A loop phenylalanine, set between a glycine and a proline, marked this largely helical site on a bacterial DUF4242 domain-containing protein. The binder was an antibody Fv. All structures and binding outcomes here are predictions, with no experimental measurements behind them.

Target sequence: MPTYVIEREINGIGDSSAEQLKAISQSSCNVLNKFGSDIKWNHSYVTGDKIYCVYDAPSEELIREHARQGGFPANSISKVASIISPATAE

Starting Fv: VH: EVQLVESGAEVKKPGSSVKVSCKASGYTFGVYIIHWVRQAPGQGLEWMGGIVVFFGRTYYAQKFQGRVTITADESTSTAYMELSSLRSEDTAVYYCARLIVTGNNADDVWGQGTTVTVSS VL: QSALTQPASVSGSLGQSVTISCTGTSSVVGYYQDDSWYQQHPGKAPNLMIYEDSRSSGVSNRFSGSKSGNTASLTISGLQAEDEADYYCSSSAGVDNWVFGGGTKLTVL

This is the structural model for those sequences.
């Protein structure tokens, strides 16, 4: 299954409490349950005003549908072509 | 304990507006949608729209588009529904509701309902 | 008009079973449509009874839900007087589309 990076613009998200982040995560999981194994949330990076979500899904369309069903922003959706690291330089 | 408490009953004239409040307590406000549902006397339930405050997102049923405005105040944990250009057929009980789905289960919490009467 | 079709009324005797049907006339809007059943007593807010085929917390095991194709069903076994109420099916596929059936009045004889 392809991997995608989704950018979600949410003002002030980086200052969210642990309780708010838990609620956001629960909301995402509630929507994901409808999709079963069709979509997989790997993890997300929470920054000041943006979340970068890493999902496995068969298409961009399914990621947009997940976002529509939960009311989540999906400002940018990028298919991962490759992953590089210091190991790639060897 | 999760609660939704709505504002009191209203009597309105045709052509005016009404704004109903829904104060939430007992959970992390703003992440879960607050829905507005109305019920005319002797009639069924009708979804009007909802708000997810934390994501800055509002939703309106097509029937009410242009007449309903749904807002919220996170600092007071209160959602609002304003219906404009009132007609006699807008006489109804107006509910706010929070619905959470967890796996194969769901929990609901409803306000007590606000009766709005539109009469000449 | 509701996009979900329910009978206007059903009746059953104390201790018997009744089934209320809900037929969706709307196509699935979005991915994975969820169906639910609500109970409403006079003068009270609705209360969730069944989400898909699972009972909401505190709901008696006399209430069960099922679905097949475009039809959802609520079955109430061992009818009691307090089961006399209005019952609504609903359908949604996300936060932006929530549809109710027209309601079914259950009379317990």
């Amino acid at each position: 299954m392809p991997t995608y990076v989704i950018e979600r613009e949410i003002n002030g998200i980086g200052d969210s409490s642990a309780e708010q982040l838990k609620a956001i995560s629960q909301s995402s999981c509630n929507v994901l349950n409808k999709f079963g194994s069709d979509i997989k949330w790997n993890h997300s990076y929470v920054t000041g005003d943006k979340i970068y979500c890493v999902y496995d899904a068969p298409s961009e369309e399914l990621i947009r549908e997940h976002a529509r069903q939960g009311g989540f922003p999906a400002n940018s959706i990028s298919k991962v072509a490759s992953i590089i690291s210091p190991a790639t330089a060897e | 304990e999760v609660q939704l408490v709505e504002s009191g009953a209203e009597v309105k004239k045709p052509g005016s507006s009404v704004k109903v409040s829904c104060k939430a307590s007992g959970y992390t406000f703003g992440v879960y949608i607050i829905h507005w549902v109305r019920q005319a006397p002797g009639q069924g339930l009708e979804w009007m729209g909802g708000i997810v405050v934390f994501f800055g997102r509002t939703y309106y049923a097509q029937k009410f588009q242009g007449r309903v405005t749904i807002t919220a105040d996170e600092s007071t944990s209160t959602a609002y529904m304003e219906l404009s250009s009132l007609r006699s057929e807008d006489t109804a009980v107006y509910y706010c509701a929070r619905l959470i789905v967890t796996g194969n289960n769901a929990d609901d919490v409803w306000g007590q309902g606000t009766t709005v009467t539109v009469s000449s | 008009q509701s996009a979900l079709t329910q009978p206007a009324s059903v009746s059953g005797s104390l201790g018997q079973s009744v089934t209320i049907s809900c037929t969706g006339t709307s196509s699935v809007v979005g991915y994975y449509q969820d169906d639910s059943w609500y109970q409403q007593h006079p003068g009270k807010a609705p209360n969730l009874m069944i989400y898909e085929d699972s009972r909401s917390s505190g709901v008696s095991n006399r209430f069960s839900g099922s679905k097949s194709g475009n039809t959802a069903s609520l079955t109430i076994s061992g009818l009691q007087a307090e089961d006399e109420a209005d019952y609504y099916c609903s359908s949604s596929a996300g936060v932006d589309n929530w549809v109710f059936g027209g309601g079914t009045k259950l009379t317990v004889l």

Numbering runs sequentially along each chain, not by an antibody scheme. Binder residues are labelled heavy or light; all others belong to the target.

Initially, heavy F54 and F55 covered a hydrophobic patch formed by target I10, I13, I24, F72 and P73. The light chain lay around target K34, F35 and Q69. Each mutant was built on and compared with the reference, the best design up to that point.

## Heavy F55H/V101Y

Heavy F55 rested on target I10, I24, F72 and P73, while heavy V101 made a backbone hydrogen bond to N30. Substituting both brought a large predicted loss. The complex could not be modelled reliably; a more polar ring on the hydrophobic patch, crowding by tyrosine, or both may have been responsible.

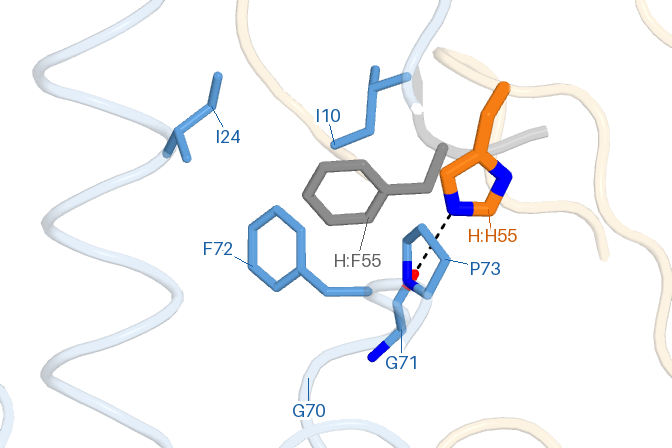
Heavy F55H beside target I10, I24, F72 and P73, with the old side chain gray, the new one orange and target residues blue. Here and below, any dashes link polar atoms that lie close in one sampled model; the text follows the consensus of the predictions, so the two can differ.

## Heavy Y59F/V101G

Heavy Y59 only grazed G71, and heavy V101 bonded to N30 through the backbone. Predicted binding was essentially unchanged. Both new residues brushed those same partners, suggesting that neither the hydroxyl nor the valine side chain was essential here.

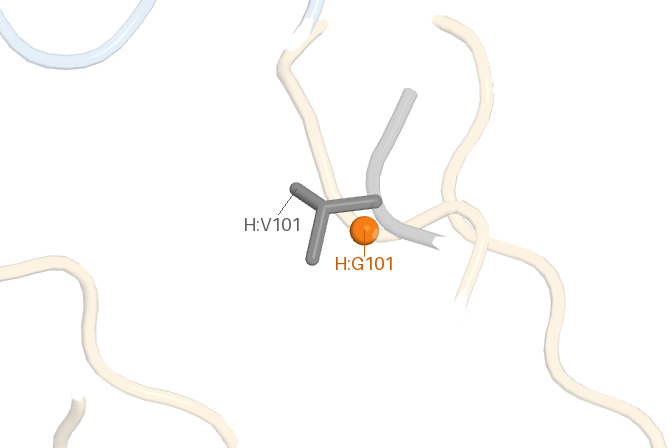
Heavy V101G, with no target residue near enough to draw.

## Heavy R57Y

Heavy R57, in CDR-H2, lightly touched target G71, F72 and P73. With tyrosine, computed binding went down. The ring lay against G71 and P73, so added packing was not enough; flexible arginine may have better suited the loop's exposed backbone.

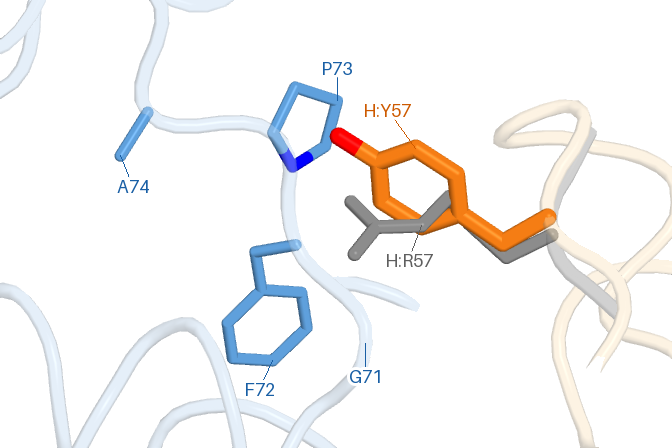
Heavy R57Y beside target G71, F72 and P73.

## Heavy G103L

Heavy G103, in CDR-H3, skimmed target N30 and N33. The leucine mutant was level with the reference by the score. It settled against N33, a polar partner that probably offered little hydrophobic reward.

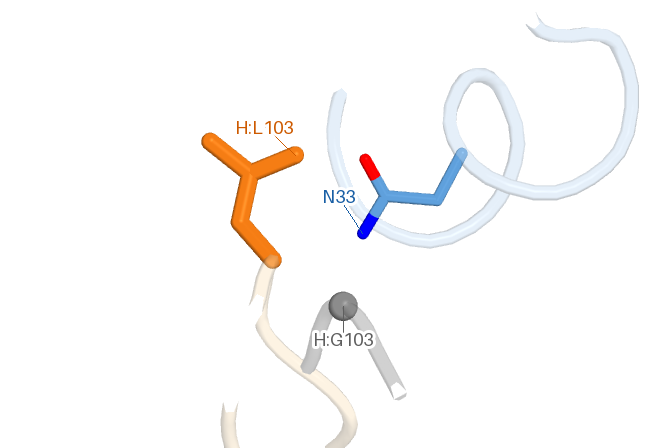
Heavy G103L beside target N33.

## Heavy G103Y/light Y31R

Heavy G103 lay near N30 and N33, while light Y31 contacted F35, L62 and E65 and hydrogen-bonded to D38 and E65. Computed binding held about steady. The new tyrosine made only glancing contact, and the arginine formed a salt bridge with D38 that may have offset the lost aromatic packing.

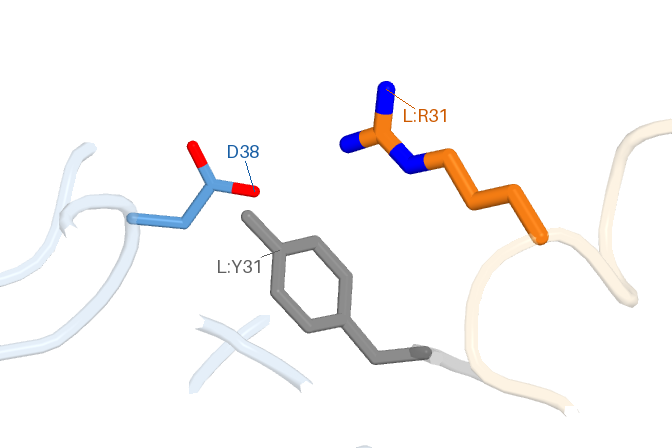
Light Y31R beside target D38, with the old binder laid onto the new pose.

## Light Y32R/G94D

Light Y32 leaned on K34 and F35, and light G94 just reached K34 and Q69. Predicted binding was far weaker for this pair. No dependable pose emerged. Trading an aromatic ring for a positive charge beside K34 was a plausible cause, but so was losing glycine's flexibility.

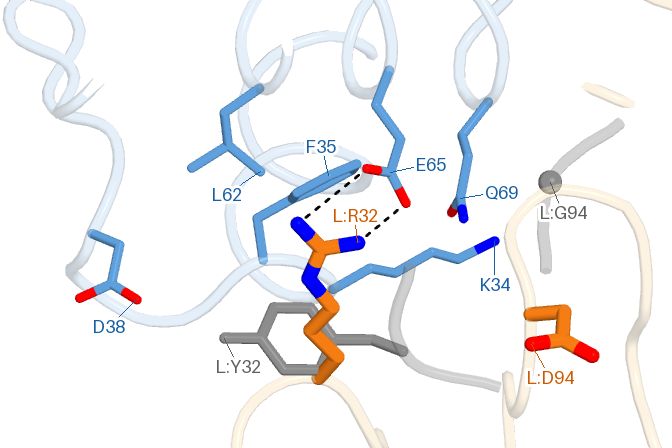
Light Y32R/G94D among target K34, F35, D38 and Q69.

## Heavy F55N

This substitution changed only heavy F55, the ring on target I10, I24, F72 and P73. Computed binding fell sharply. The Fv could no longer be placed with confidence, probably because a small polar amide could not cover the hydrophobic patch. Losing this phenylalanine could also account for the earlier histidine-containing mutant.

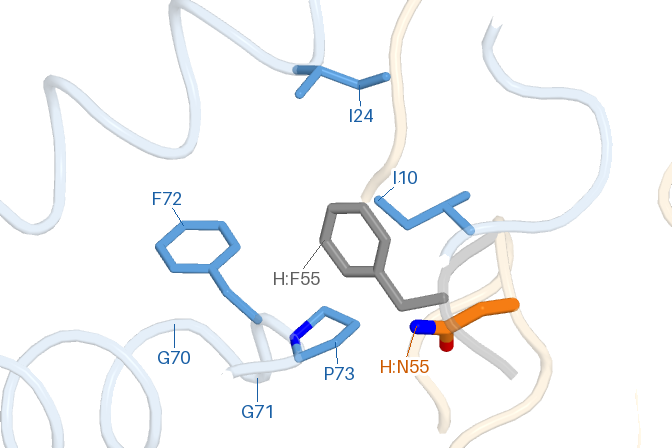
Heavy F55N laid onto the earlier design's pose, beside target I10, I24, F72 and P73.

## Heavy T28L

Heavy T28, in CDR-H1, sat against target Q20 and A23. Leucine gave a predicted gain and was carried into the new reference. It contacted E19 and Q20, perhaps covering the nonpolar stems of their side chains. Elsewhere, heavy V31 reached Q20, heavy F55 reached G71, and heavy Y59 hydrogen-bonded to the G71 backbone, so better overall seating may have contributed.

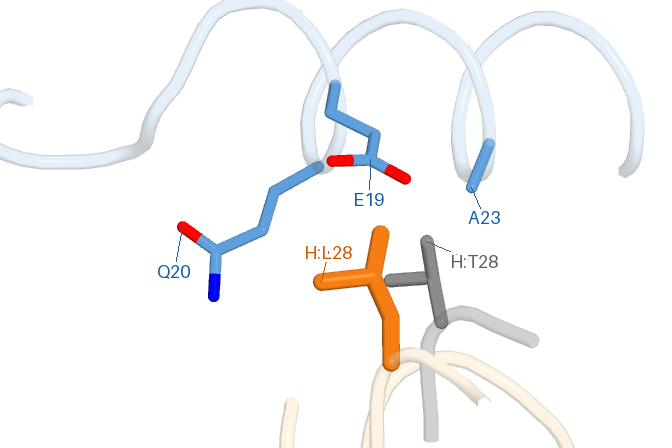
Heavy T28L beside target E19, Q20 and A23.

## Heavy V101I

Heavy V101 held its backbone hydrogen bond to N30. Isoleucine left predicted binding about the same. Packing on N30 replaced the bond, and light Y31 lost its packing against E65, apparently an even exchange.

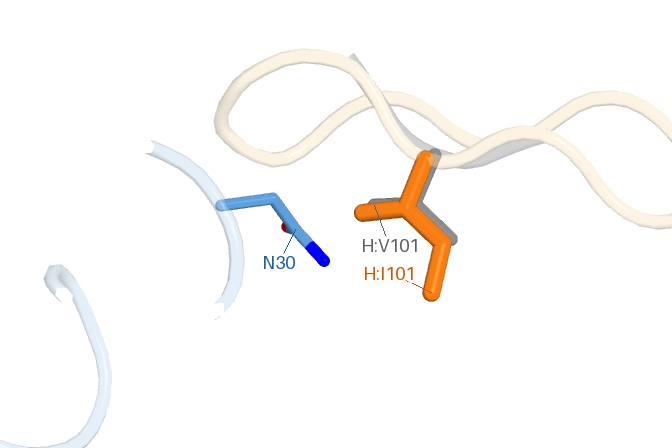
Heavy V101I beside target N30.

## Heavy F54Y/G103A

Heavy F54 nestled against I10, I13 and I24, and heavy G103 now made a backbone hydrogen bond to N30. The mutant was inferior by the score. Tyrosine kept only I24, and alanine lost the bond. A hydroxyl may have fitted poorly among isoleucines, although the two effects could not be separated.

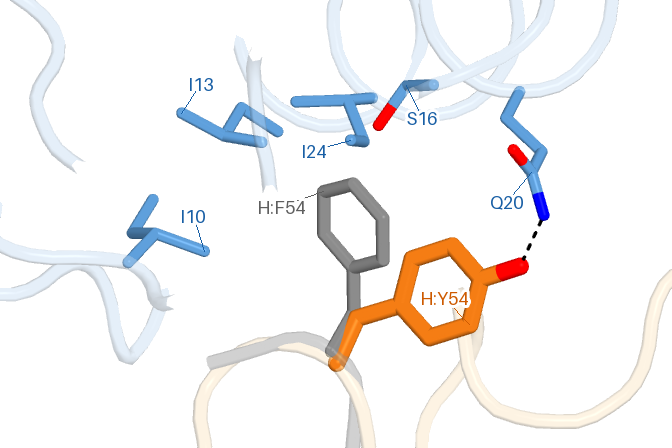
Heavy F54Y beside target I10, I13 and I24.

## Light V29F/Y31R

In CDR-L1, light V29 grazed R68 and light Y31 rested against E65. Predicted binding was reduced. Phenylalanine found no stable partner, arginine again paired with D38, and light A93 lost a backbone hydrogen bond to R68. Since light Y31R had been tolerated earlier, phenylalanine was a suspect, but the reference and accompanying substitution both differed.

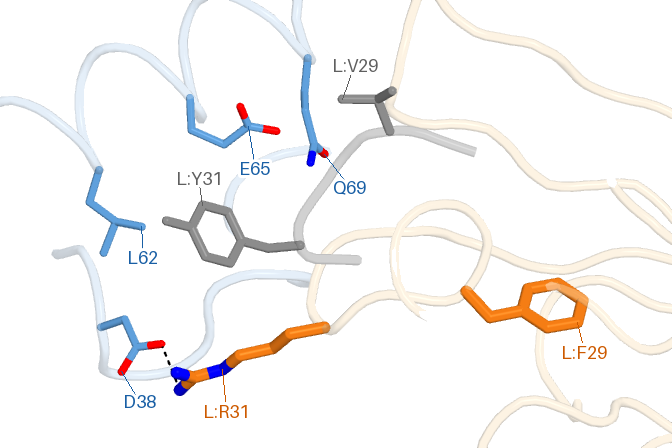
Light V29F/Y31R with target D38, L62, E65 and Q69.

## Heavy V52I/N105D

Neither heavy V52 in CDR-H2 nor heavy N105 in CDR-H3 had a persistent target contact. Computed binding went up, and both substitutions joined heavy T28L in the reference. Isoleucine just reached G70, while aspartate still had no steady partner. Heavy F54 gained contact with Q20, and light V95 with Q69. The effect may have been indirect, through loop positioning, and neither substitution could be credited alone.

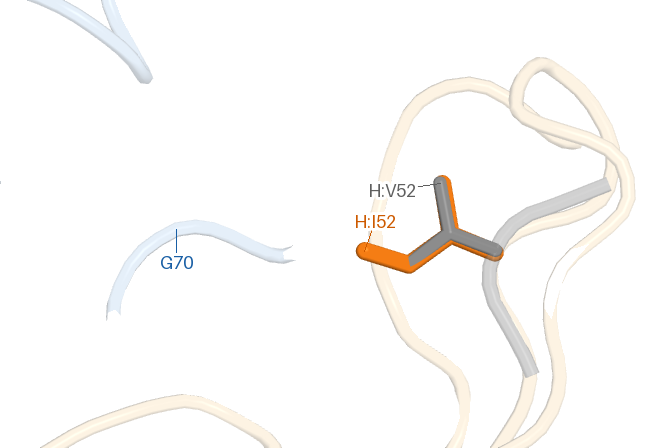
Heavy V52I beside target G70.

## Light A93R/W98F

In CDR-L3, light A93 made a backbone hydrogen bond to R68, whereas light W98 had no lasting target contact. The result was a predicted loss. Arginine kept the bond and touched Q69 but brought its positive charge near R68. Repulsion was a likely cost, though removing tryptophan might also have disturbed the Fv.

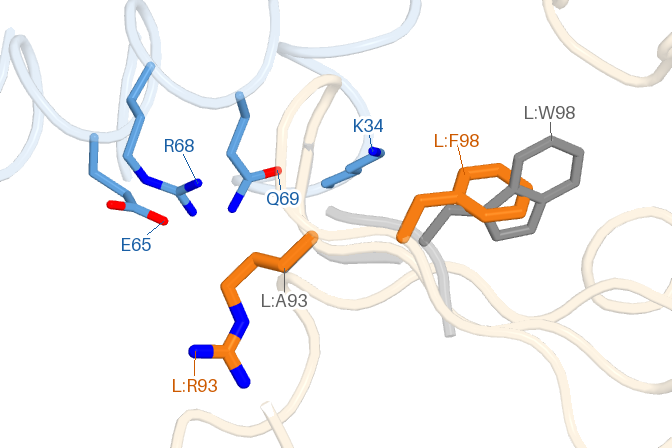
Light A93R/W98F with target E65, R68 and Q69.

## Heavy V101I/N104D

Heavy V101 now both packed against and hydrogen-bonded to N30, while heavy N104 had no regular target partner. Computed binding hardly moved. Isoleucine preserved both interactions and aspartate added none, consistent with a conservative change, although light V95 lost its packing on Q69.

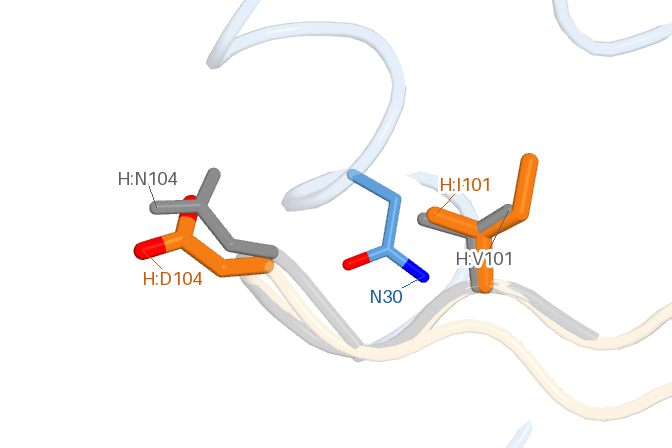
Heavy V101I/N104D with target N30.

## Light V29F/A93R

Light V29 lacked a steady contact in this reference, and light A93 had its backbone bond to R68. Predicted binding was weaker. Phenylalanine again engaged nothing, and arginine formed a salt bridge with E65 but remained close to R68. Heavy Y59 lost its hold on G71, and light Y32 its bond to D38. Repulsion and these losses may have outweighed the new bridge.

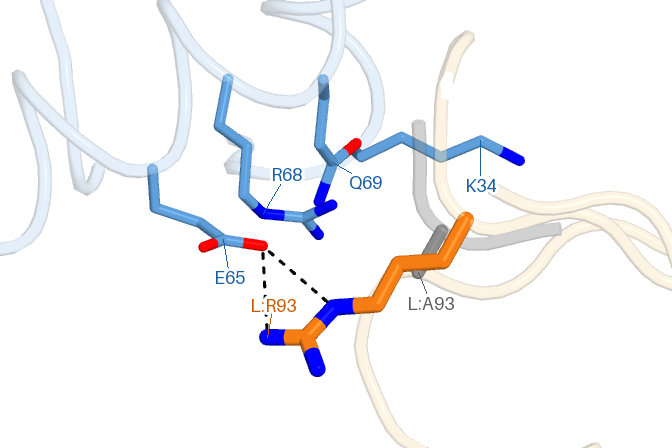
Light A93R beside target E65, R68 and Q69.

## Heavy V101Q/T102S

Heavy V101 was packed and bonded against N30, which heavy T102 only brushed. By the score, this mutant was inferior. Glutamine left N30 for faint contacts with K34, Q69 and G70, while serine took up packing on N30 and bonded to its backbone. Heavy V31 and Y32 lost contacts around target Q20 and A23, suggesting a costly shift in seating.

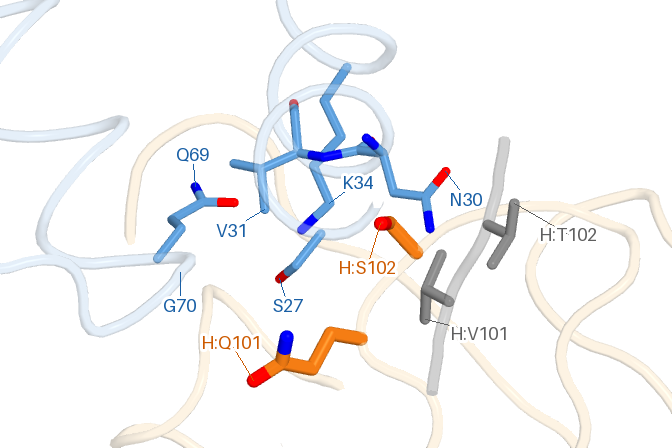
Heavy V101Q/T102S near target N30, K34 and Q69, with the old binder laid onto the new pose.

## Heavy T102E/light D96S

Heavy T102 was in marginal contact with N30, and light D96 lay against R68 in a salt bridge. Predicted binding was greatly reduced. There was no trustworthy pose to inspect. Removing the salt bridge was a likely cause, but the added glutamate could also have mattered.

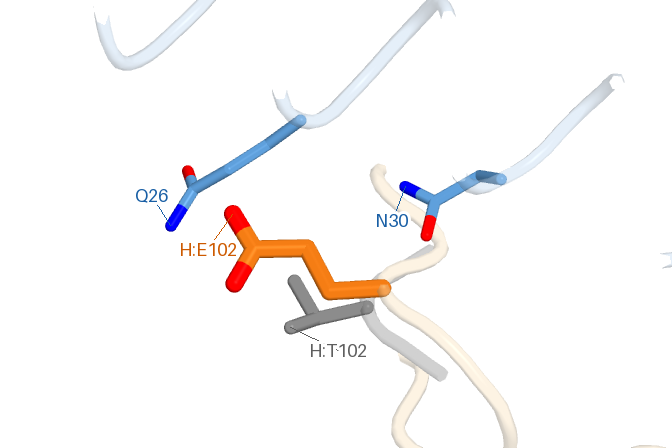
Heavy T102E laid onto the earlier design's pose, beside target Q26 and N30.

## The resulting design

The best design carried heavy T28L/V52I/N105D. Its predicted binding was far stronger than that of the starting Fv, and its interface was modelled with moderate confidence.

Final Fv: VH: EVQLVESGAEVKKPGSSVKVSCKASGYLFGVYIIHWVRQAPGQGLEWMGGIIVFFGRTYYAQKFQGRVTITADESTSTAYMELSSLRSEDTAVYYCARLIVTGNDADDVWGQGTTVTVSS VL: QSALTQPASVSGSLGQSVTISCTGTSSVVGYYQDDSWYQQHPGKAPNLMIYEDSRSSGVSNRFSGSKSGNTASLTISGLQAEDEADYYCSSSAGVDNWVFGGGTKLTVL

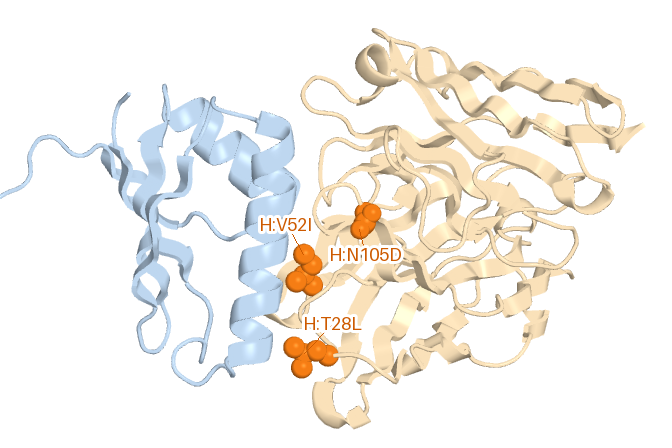
The final complex, with the target pale blue, the binder pale orange and heavy T28L/V52I/N105D as orange spheres.

## What the predictions favored

The predictions favored phenylalanines at heavy 54 and 55 over the patch around target I10, I24 and F72, with the clearest evidence for heavy F55. Beside them, heavy R57 and Y59 supplied hydrogen bonds to the target loop's backbone. Leucine was preferred to threonine at heavy 28, and heavy I52 and D105 were favored as a pair. Near target N30, heavy 101 tolerated valine, isoleucine or glycine, and extra bulk at heavy 103 earned nothing.

On the light chain, the favored design kept aromatic light Y32 against K34 and F35, with acidic light D34 and light D96 opposite K34 and R68.

The substitutions most clearly to avoid were heavy F55N and heavy R57Y. Paired mutants also cautioned against a hydroxyl at heavy 54, tyrosine or glutamine at heavy 101, phenylalanine at light 29, arginine at light 32 or 93 near the target's positive charges, and loss of the acid at light 96.